The target is holo-[acyl-carrier-protein] synthase from Eggerthellaceae.

Target sequence: MIKGIGVDLASISETKDAIDGDPVFERYAFTQRERSYARSRGKAEEHFAVMLALKEAVTKALAPAAGKDVFDTKDIEVLHTAAGAPFVADTPSFSAFLAAHGIESVHVSATHEGEYACGIAVAEGPADNL

Starting minibinder sequence: MDIEILEIKLAWKMPSGIQYFIARVRDPDDPDDAGGLREILGEDVAPLVRVPAGSTREEIEAAVRAYVAARQ

Folding the sequences together gives this model.
């Protein structure tokens, strides 16, 4: 059963400006694994923008079940498969949060074009047990 | 832990209106950071908090305190 859906945008140029303007932003918004991935590729700002859009999309997808109990930005860690597809890391804290709110999995997809990155997230869980 | 908030700076604003603030904090009872605030928060001791558009200074400070509390 779908428990929530989220979509969000992040400006690539504004993401670049934020990261270039204060290195603390990058360190606190992204995990070391996220930073390593984005910086190991060309156009790091596009990857960081995609990650921010996905983190916000996941936050929105979880909101119907979790209300105001929302994770910190870097607690939604965006990793990639060998094929380059994004997914949210299955960390103990994230898994526990999902379980506490009746959510079994979160699915994500992203793209970027021109100025914007776009992320979508779908939260799934069991049907309500009446 | 009681913390002192020394500075709050807007780092970024998303098109949706969500705002990211970097706060600079310290433990006033541990001037040498011997209690490990850097270990909890990272080397810069600078929580990043996200808040809705229109959040007040008081609401942003509450988010900073909640950020630190969750990591103790």
């Amino acid at each position: 059963m779908i428990k929530g859906i989220g979509v969000d945008l992040a400006s690539i140029s504004e993401t670049k400006d934020a990261i270039d303007g204060d290195p603390v932003f990058e360190r606190y918004a992204f995990t070391q694994r996220e930073r390593s991935y984005a910086r190991s590729r060309g156009k790091a700002e596009e990857h960081f923008a995609v990650m921010l859009a996905l983190k916000e999309a996941v936050t929105k997808a979880l909101a119907p079940a979790a209300g105001k109990d929302v994770f910190d930005t870097k607690d939604i860690e965006v990793l990639h498969t060998a094929a380059g597809a994004p997914f949210v890391a299955d960390t103990p804290s994230f898994s526990a949060f999902l379980a506490a709110h009746g959510i079994e999995s979160v699915h994500v997809s992203a793209t970027h074009e021109g100025e914007y990155a776009c992320g979508i997230a779908v939260a799934e869980g069991p049907a309500d047990n009446l | 832990m009681d913390i002192e908030i020394l500075e709050i700076k807007l780092a970024w604003k998303m098109p949706s209106g969500i705002q990211y603030f970097i706060a600079r904090v310290r433990d006033p009872d541990d001037p040498d950071d011997a209690g490990g605030l850097r270990e909890i928060l990272g080397e810069d001791v600078a929580p990043l908090v996200r808040v809705p558009a229109g959040s007040t200074r008081e609401e942003i400070e509450a988010a900073v305190r909640a950020y630190v509390a969750a990591r103790q």

All structures and binding effects described here are computed predictions, not experimental measurements.

## Variant 1: K13R

K13R, in the binder's first strand, scored below the starting design. Arginine kept the positive charge, but neither design could be placed reliably on the target, so no contact explained the drop.

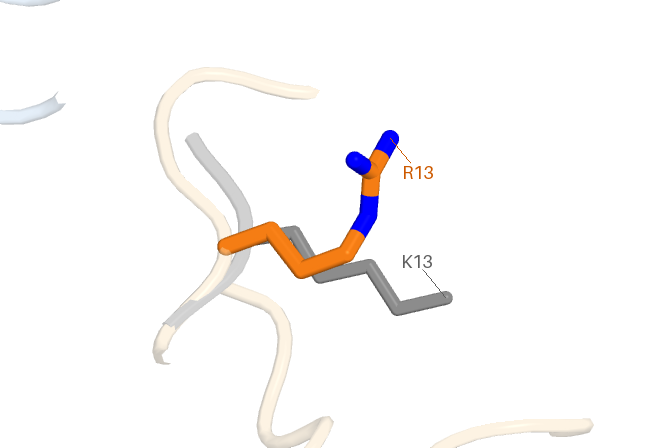
K13R, with the old side chain gray and the new one orange; target residues, blue in the close-ups, are too distant to appear here. Each close-up shows one of several predicted models, with close polar atoms joined by dashes; the description keeps to bonds found in a majority of the models.

## Variant 2: L6E

L6E left the prediction essentially unchanged. Exchanging a hydrophobic side chain for an acidic one in the first strand still gave no dependable binding mode.

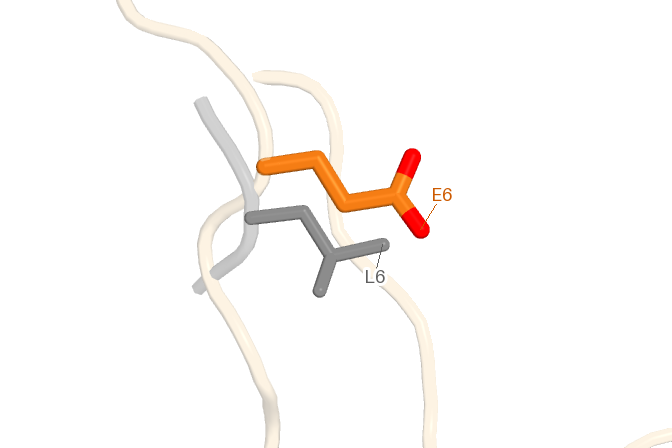
L6E, with no target residue near enough to draw.

## Variant 3: P15I

The loop substitution P15I scored about level with the start. Isoleucine lifted proline's backbone constraint, but the binder's placement stayed uncertain.

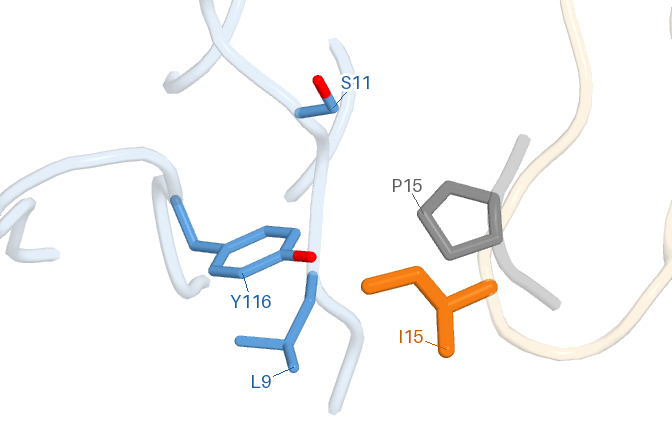
P15I beside target Leu9, Ser11 and Tyr116.

## Variant 4: A11W, S16Y, D44Q

Together, A11W, S16Y and D44Q were disfavored by the calculation. They added aromatic bulk to the first strand and a loop, and removed another loop's negative charge. Without a trustworthy complex, the cause remained unclear.

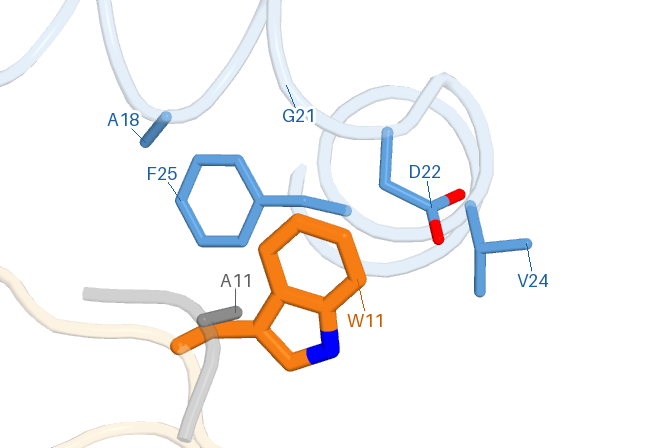
A11W among target Ala18, Gly21, Asp22, Val24 and Phe25.

## Variant 5: I22M

I22M, in the second strand, made little computed difference. Flexible methionine replaced branched isoleucine, keeping the position hydrophobic and leaving the interface undefined.

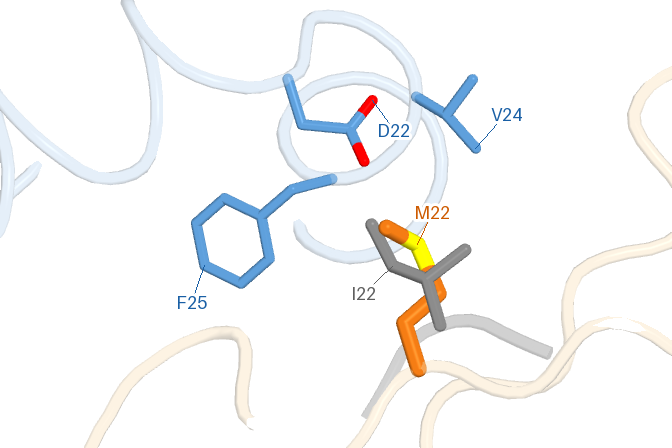
I22M near target Asp22, Val24 and Phe25.

## Variant 6: I22V, G42Y, P47N

The combination of I22V, G42Y and P47N scored below the start. It shortened a second-strand side chain, put a ring on a loop and replaced a third-strand proline, but yielded no reliable contacts to interpret.

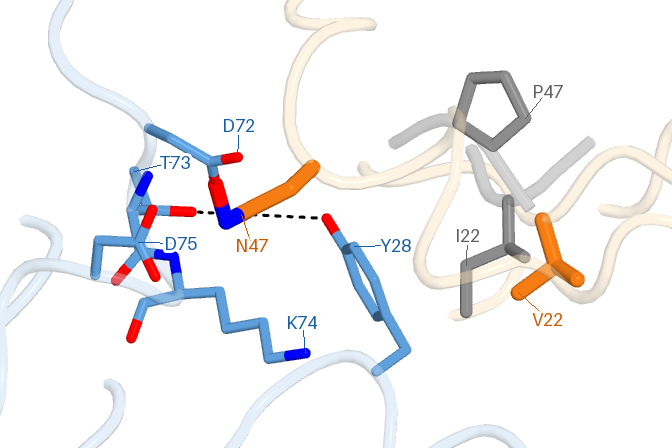
P47N and I22V in superimposed designs, with target Tyr28, Asp72, Thr73, Lys74 and Asp75.

## Variant 7: R50E

R50E made binding less likely, by the model. It reversed a charge on the third strand, although the uncertain placement prevented tracing the effect to a target partner.

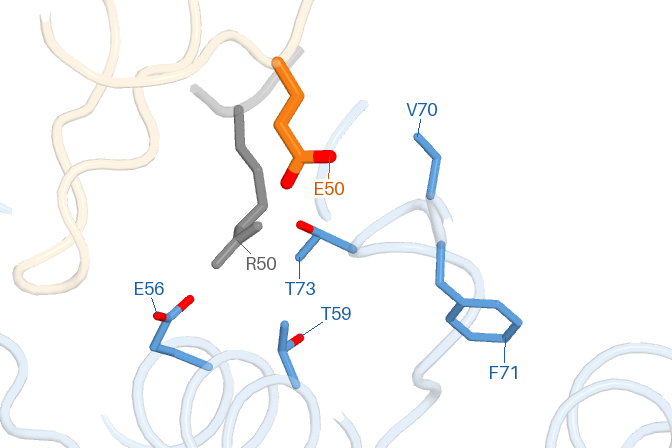
R50E with target Glu56, Thr59, Val70, Phe71 and Thr73.

## Variant 8: W12E, D44W, R71K

The calculation disfavored W12E, D44W and R71K as a set. A strand aromatic became acidic, a loop acid became aromatic, and a second-helix position stayed basic. The binding geometry was too doubtful to show which mattered.

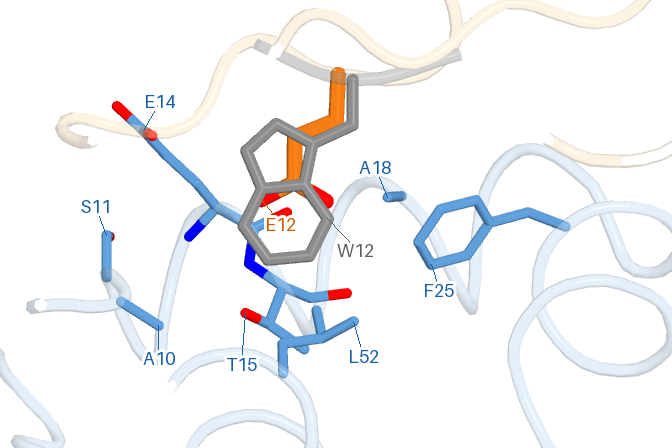
W12E with target residues including Glu14, Ala18, Phe25 and Leu52.

## Variant 9: L41I

L41I, in the first helix, scored below the start. Isoleucine generally suits helices less well than leucine, a possible explanation that no dependable contacts could support. The starting sequence remained the working design.

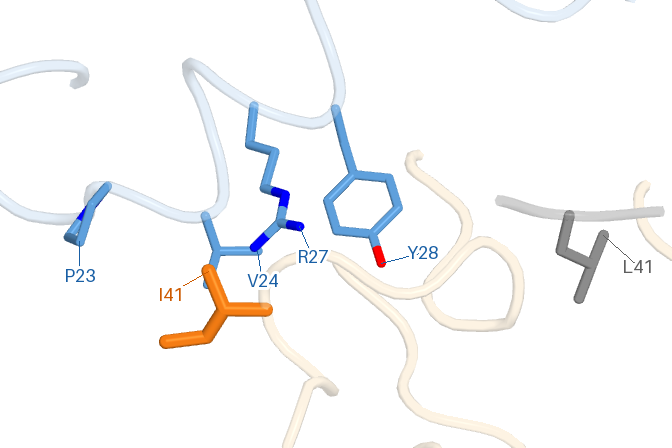
L41I in superimposed designs, near target Pro23, Val24, Arg27 and Tyr28.

## Variant 10: W12Y

With W12Y, the modelled interaction got stronger, and the binder took up a well-defined position. From the first strand, its Tyr12 packed against target Glu14, Thr15, Ala18, Phe25 and Leu52, and hydrogen-bonded to target Thr15 and the backbone of target Ser11.

The smaller ring probably fitted this partly hydrophobic site more easily than tryptophan, for which no contacts could be assigned. This variant became the working design.

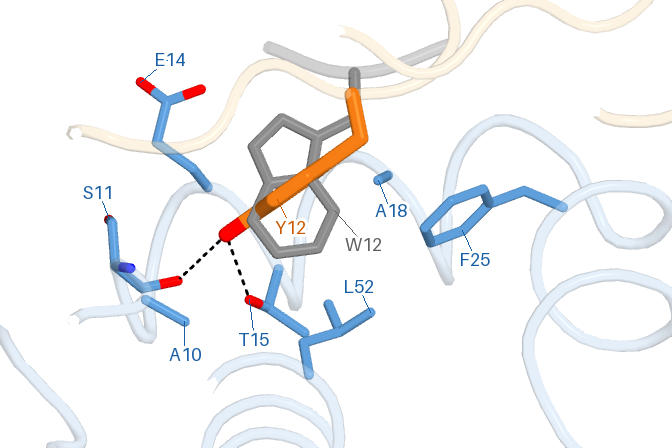
W12Y among target Ala10, Ser11, Glu14, Thr15, Ala18, Phe25 and Leu52.

## Variant 11: Y12T, P15Y, L48A

Combining Y12T, P15Y and L48A made binding far less likely, by the model, and the placement became uncertain again.

All three replaced interface residues. Besides the contacts of binder Tyr12, the loop's Pro15 had rested against target Leu9, Ala10 and Tyr116, and the third strand's Leu48 against target Phe25, Tyr28 and Ala29. Disrupted hydrophobic packing was a plausible cause, but no single substitution could be blamed.

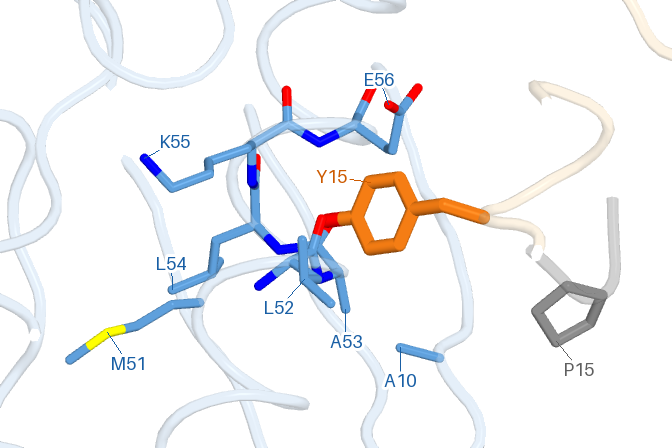
P15Y in superimposed designs, with target residues including Ala10, Leu52 and Glu56.

## Variant 12: G35A

G35A scored about the same as the working design and was not kept. Neither residue at this loop position touched the target consistently. Elsewhere, binder Pro15 and Arg50 lost their packing against target Tyr116 and Glu56, respectively, at no evident cost.

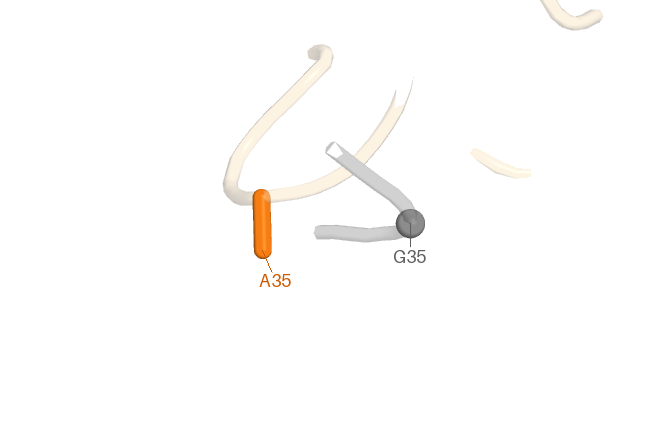
G35A in superimposed designs, with no target residue close enough to show.

## Variant 13: Y12V, G36A, P47V

Y12V, G36A and P47V together made the modelled interaction much stronger. Binder Val12 gave up tyrosine's hydrogen bonds and its packing against target Thr15 and Leu52, but stayed against target Glu14, Ala18 and Phe25. Binder Met14 exchanged target Glu56 for Leu52, binder Tyr20 gained packing against both, and binder Arg50 stopped packing against that glutamate.

Before and after, binder position 36 in the first helix had no persistent target contact, and position 47 in the third strand only grazed target Tyr28. A compact residue at position 12 may have let its neighbors settle better, though its contribution was not isolated. All three substitutions entered the working design.

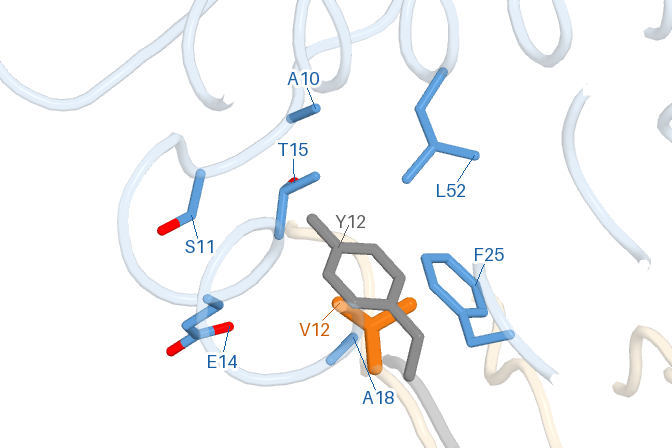
Y12V with target residues including Glu14, Thr15, Ala18, Phe25 and Leu52.

## Variant 14: A46F, L48S, R71V

The variant carrying A46F, L48S and R71V scored far below the working design. On the binder's third strand, Phe46 kept alanine's contact with target Val24 but lost target Tyr28, while Ser48 kept only Tyr28 of leucine's target partners. Binder Val71 could not replace arginine's salt bridge to target Asp72.

Binder Val12 also came away from target Glu14 and Ala18. Losing both nonpolar coverage and a charge pair probably contributed, in unknown proportions.

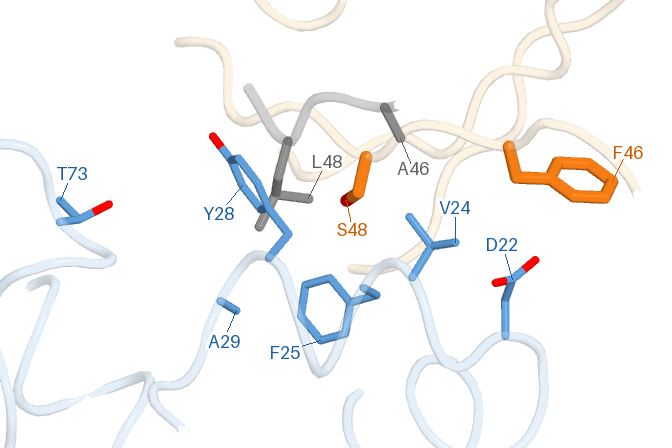
L48S and A46F with target residues including Val24, Phe25, Tyr28 and Ala29.

## Variant 15: V12L

The calculation had no clear preference for or against V12L. Leucine met the same target residues as valine, Glu14, Ala18 and Phe25, although binder Tyr20 no longer packed against target Glu56. The site apparently tolerated a slightly larger aliphatic group without rewarding it. The working design kept valine.

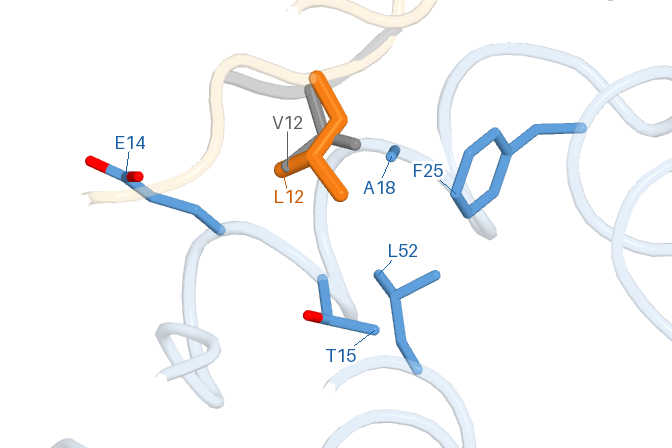
V12L beside target Glu14, Thr15, Ala18, Phe25 and Leu52.

## Variant 16: S16Y, A46Y, R71Y

S16Y, A46Y and R71Y were, together, strongly disfavored by the calculation. Binder Tyr16 lay against target Leu9, whereas serine had only brushed target Asp8 and Lys60. Binder Tyr46 retained alanine's contacts with target Val24 and Tyr28.

However, binder Tyr71 scarcely reached target Asp72, arginine's former salt-bridge partner. Binder Arg24 also lost its salt bridge to target Asp22, and binder Asp44 its packing against target Val24. The added rings seemingly could not compensate for the missing charge pairs.

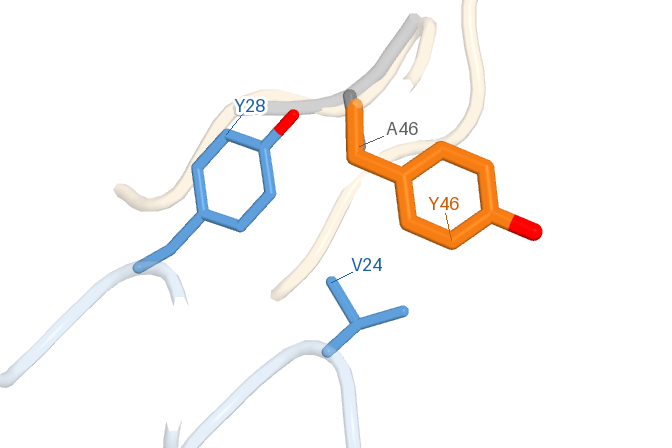
A46Y next to target Val24 and Tyr28.

## Variant 17: M14N, I22L, L48F

With M14N, I22L and L48F, the modelled interaction became much weaker. In the binder's first strand, Asn14 traded methionine's packing against target Ala10 and Leu52 for a hydrogen bond to target Asp8. Binder Leu22 kept target Val24 but exchanged target Asp22 and Phe25 for Tyr28, while binder Phe48 retained leucine's partners.

Elsewhere, binder Tyr20 lost packing against target Phe25 and Glu56. New contacts, including a backbone hydrogen bond between binder Asp44 and target Tyr28, did not rescue the variant. Poorer burial of the target's hydrophobic surface was a possible cause, and none of the substitutions was kept.

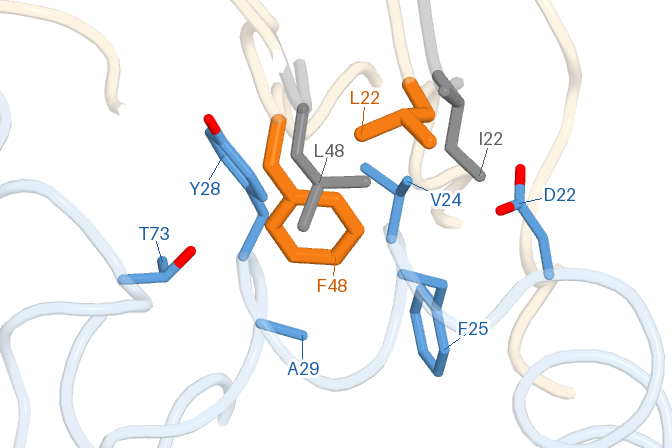
L48F and I22L with target Asp22, Val24, Phe25, Tyr28, Ala29 and Thr73.

## The final design

The best design overall was variant 13, which differed from the start by W12V, G36A and P47V. It scored far above the start and had a confidently predicted interface.

Final sequence: MDIEILEIKLAVKMPSGIQYFIARVRDPDDPDDAGALREILGEDVAVLVRVPAGSTREEIEAAVRAYVAARQ

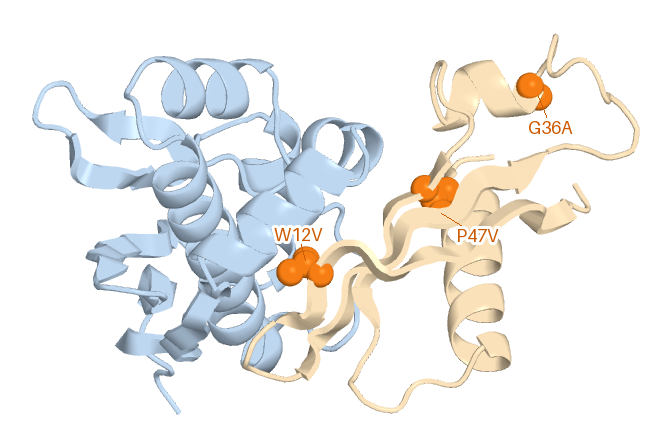
The final complex, with the target pale blue, the binder pale orange, and the W12V, G36A and P47V side chains as orange spheres.

## What this target wants from a binder

The predictions favored a hydrophobic strand surface laid over the target's helices. Binder Ala11, Val12, Tyr20, Ile22 and Leu48 surrounded target Phe25, while binder Ala46 covered target Val24 and Tyr28. Binder Met14 and Pro15 extended the patch to target Leu9, Ala10, Leu52 and Tyr116. At binder position 12, tyrosine scored above tryptophan, and the highest-scoring designs carried valine or leucine.

Around this core, the favored design paired complementary charges: binder Lys9 and Arg24 with target Asp22, binder Arg50 with target Glu56, binder Arg71 with target Asp72, and binder Asp44 with target Arg27. Binder Tyr20 and Tyr67 added hydrogen bonds to target Glu56 and Asp72, respectively, and binder Leu41 made a backbone hydrogen bond with target Tyr28.

On the binder, single substitutions argued against tryptophan at 12, isoleucine at 41 and glutamate at 50. The calculation also disfavored variants that replaced Leu48 or Arg71, put an aromatic ring at 46, or made Met14 polar. Those warnings are less certain, because each change came with others.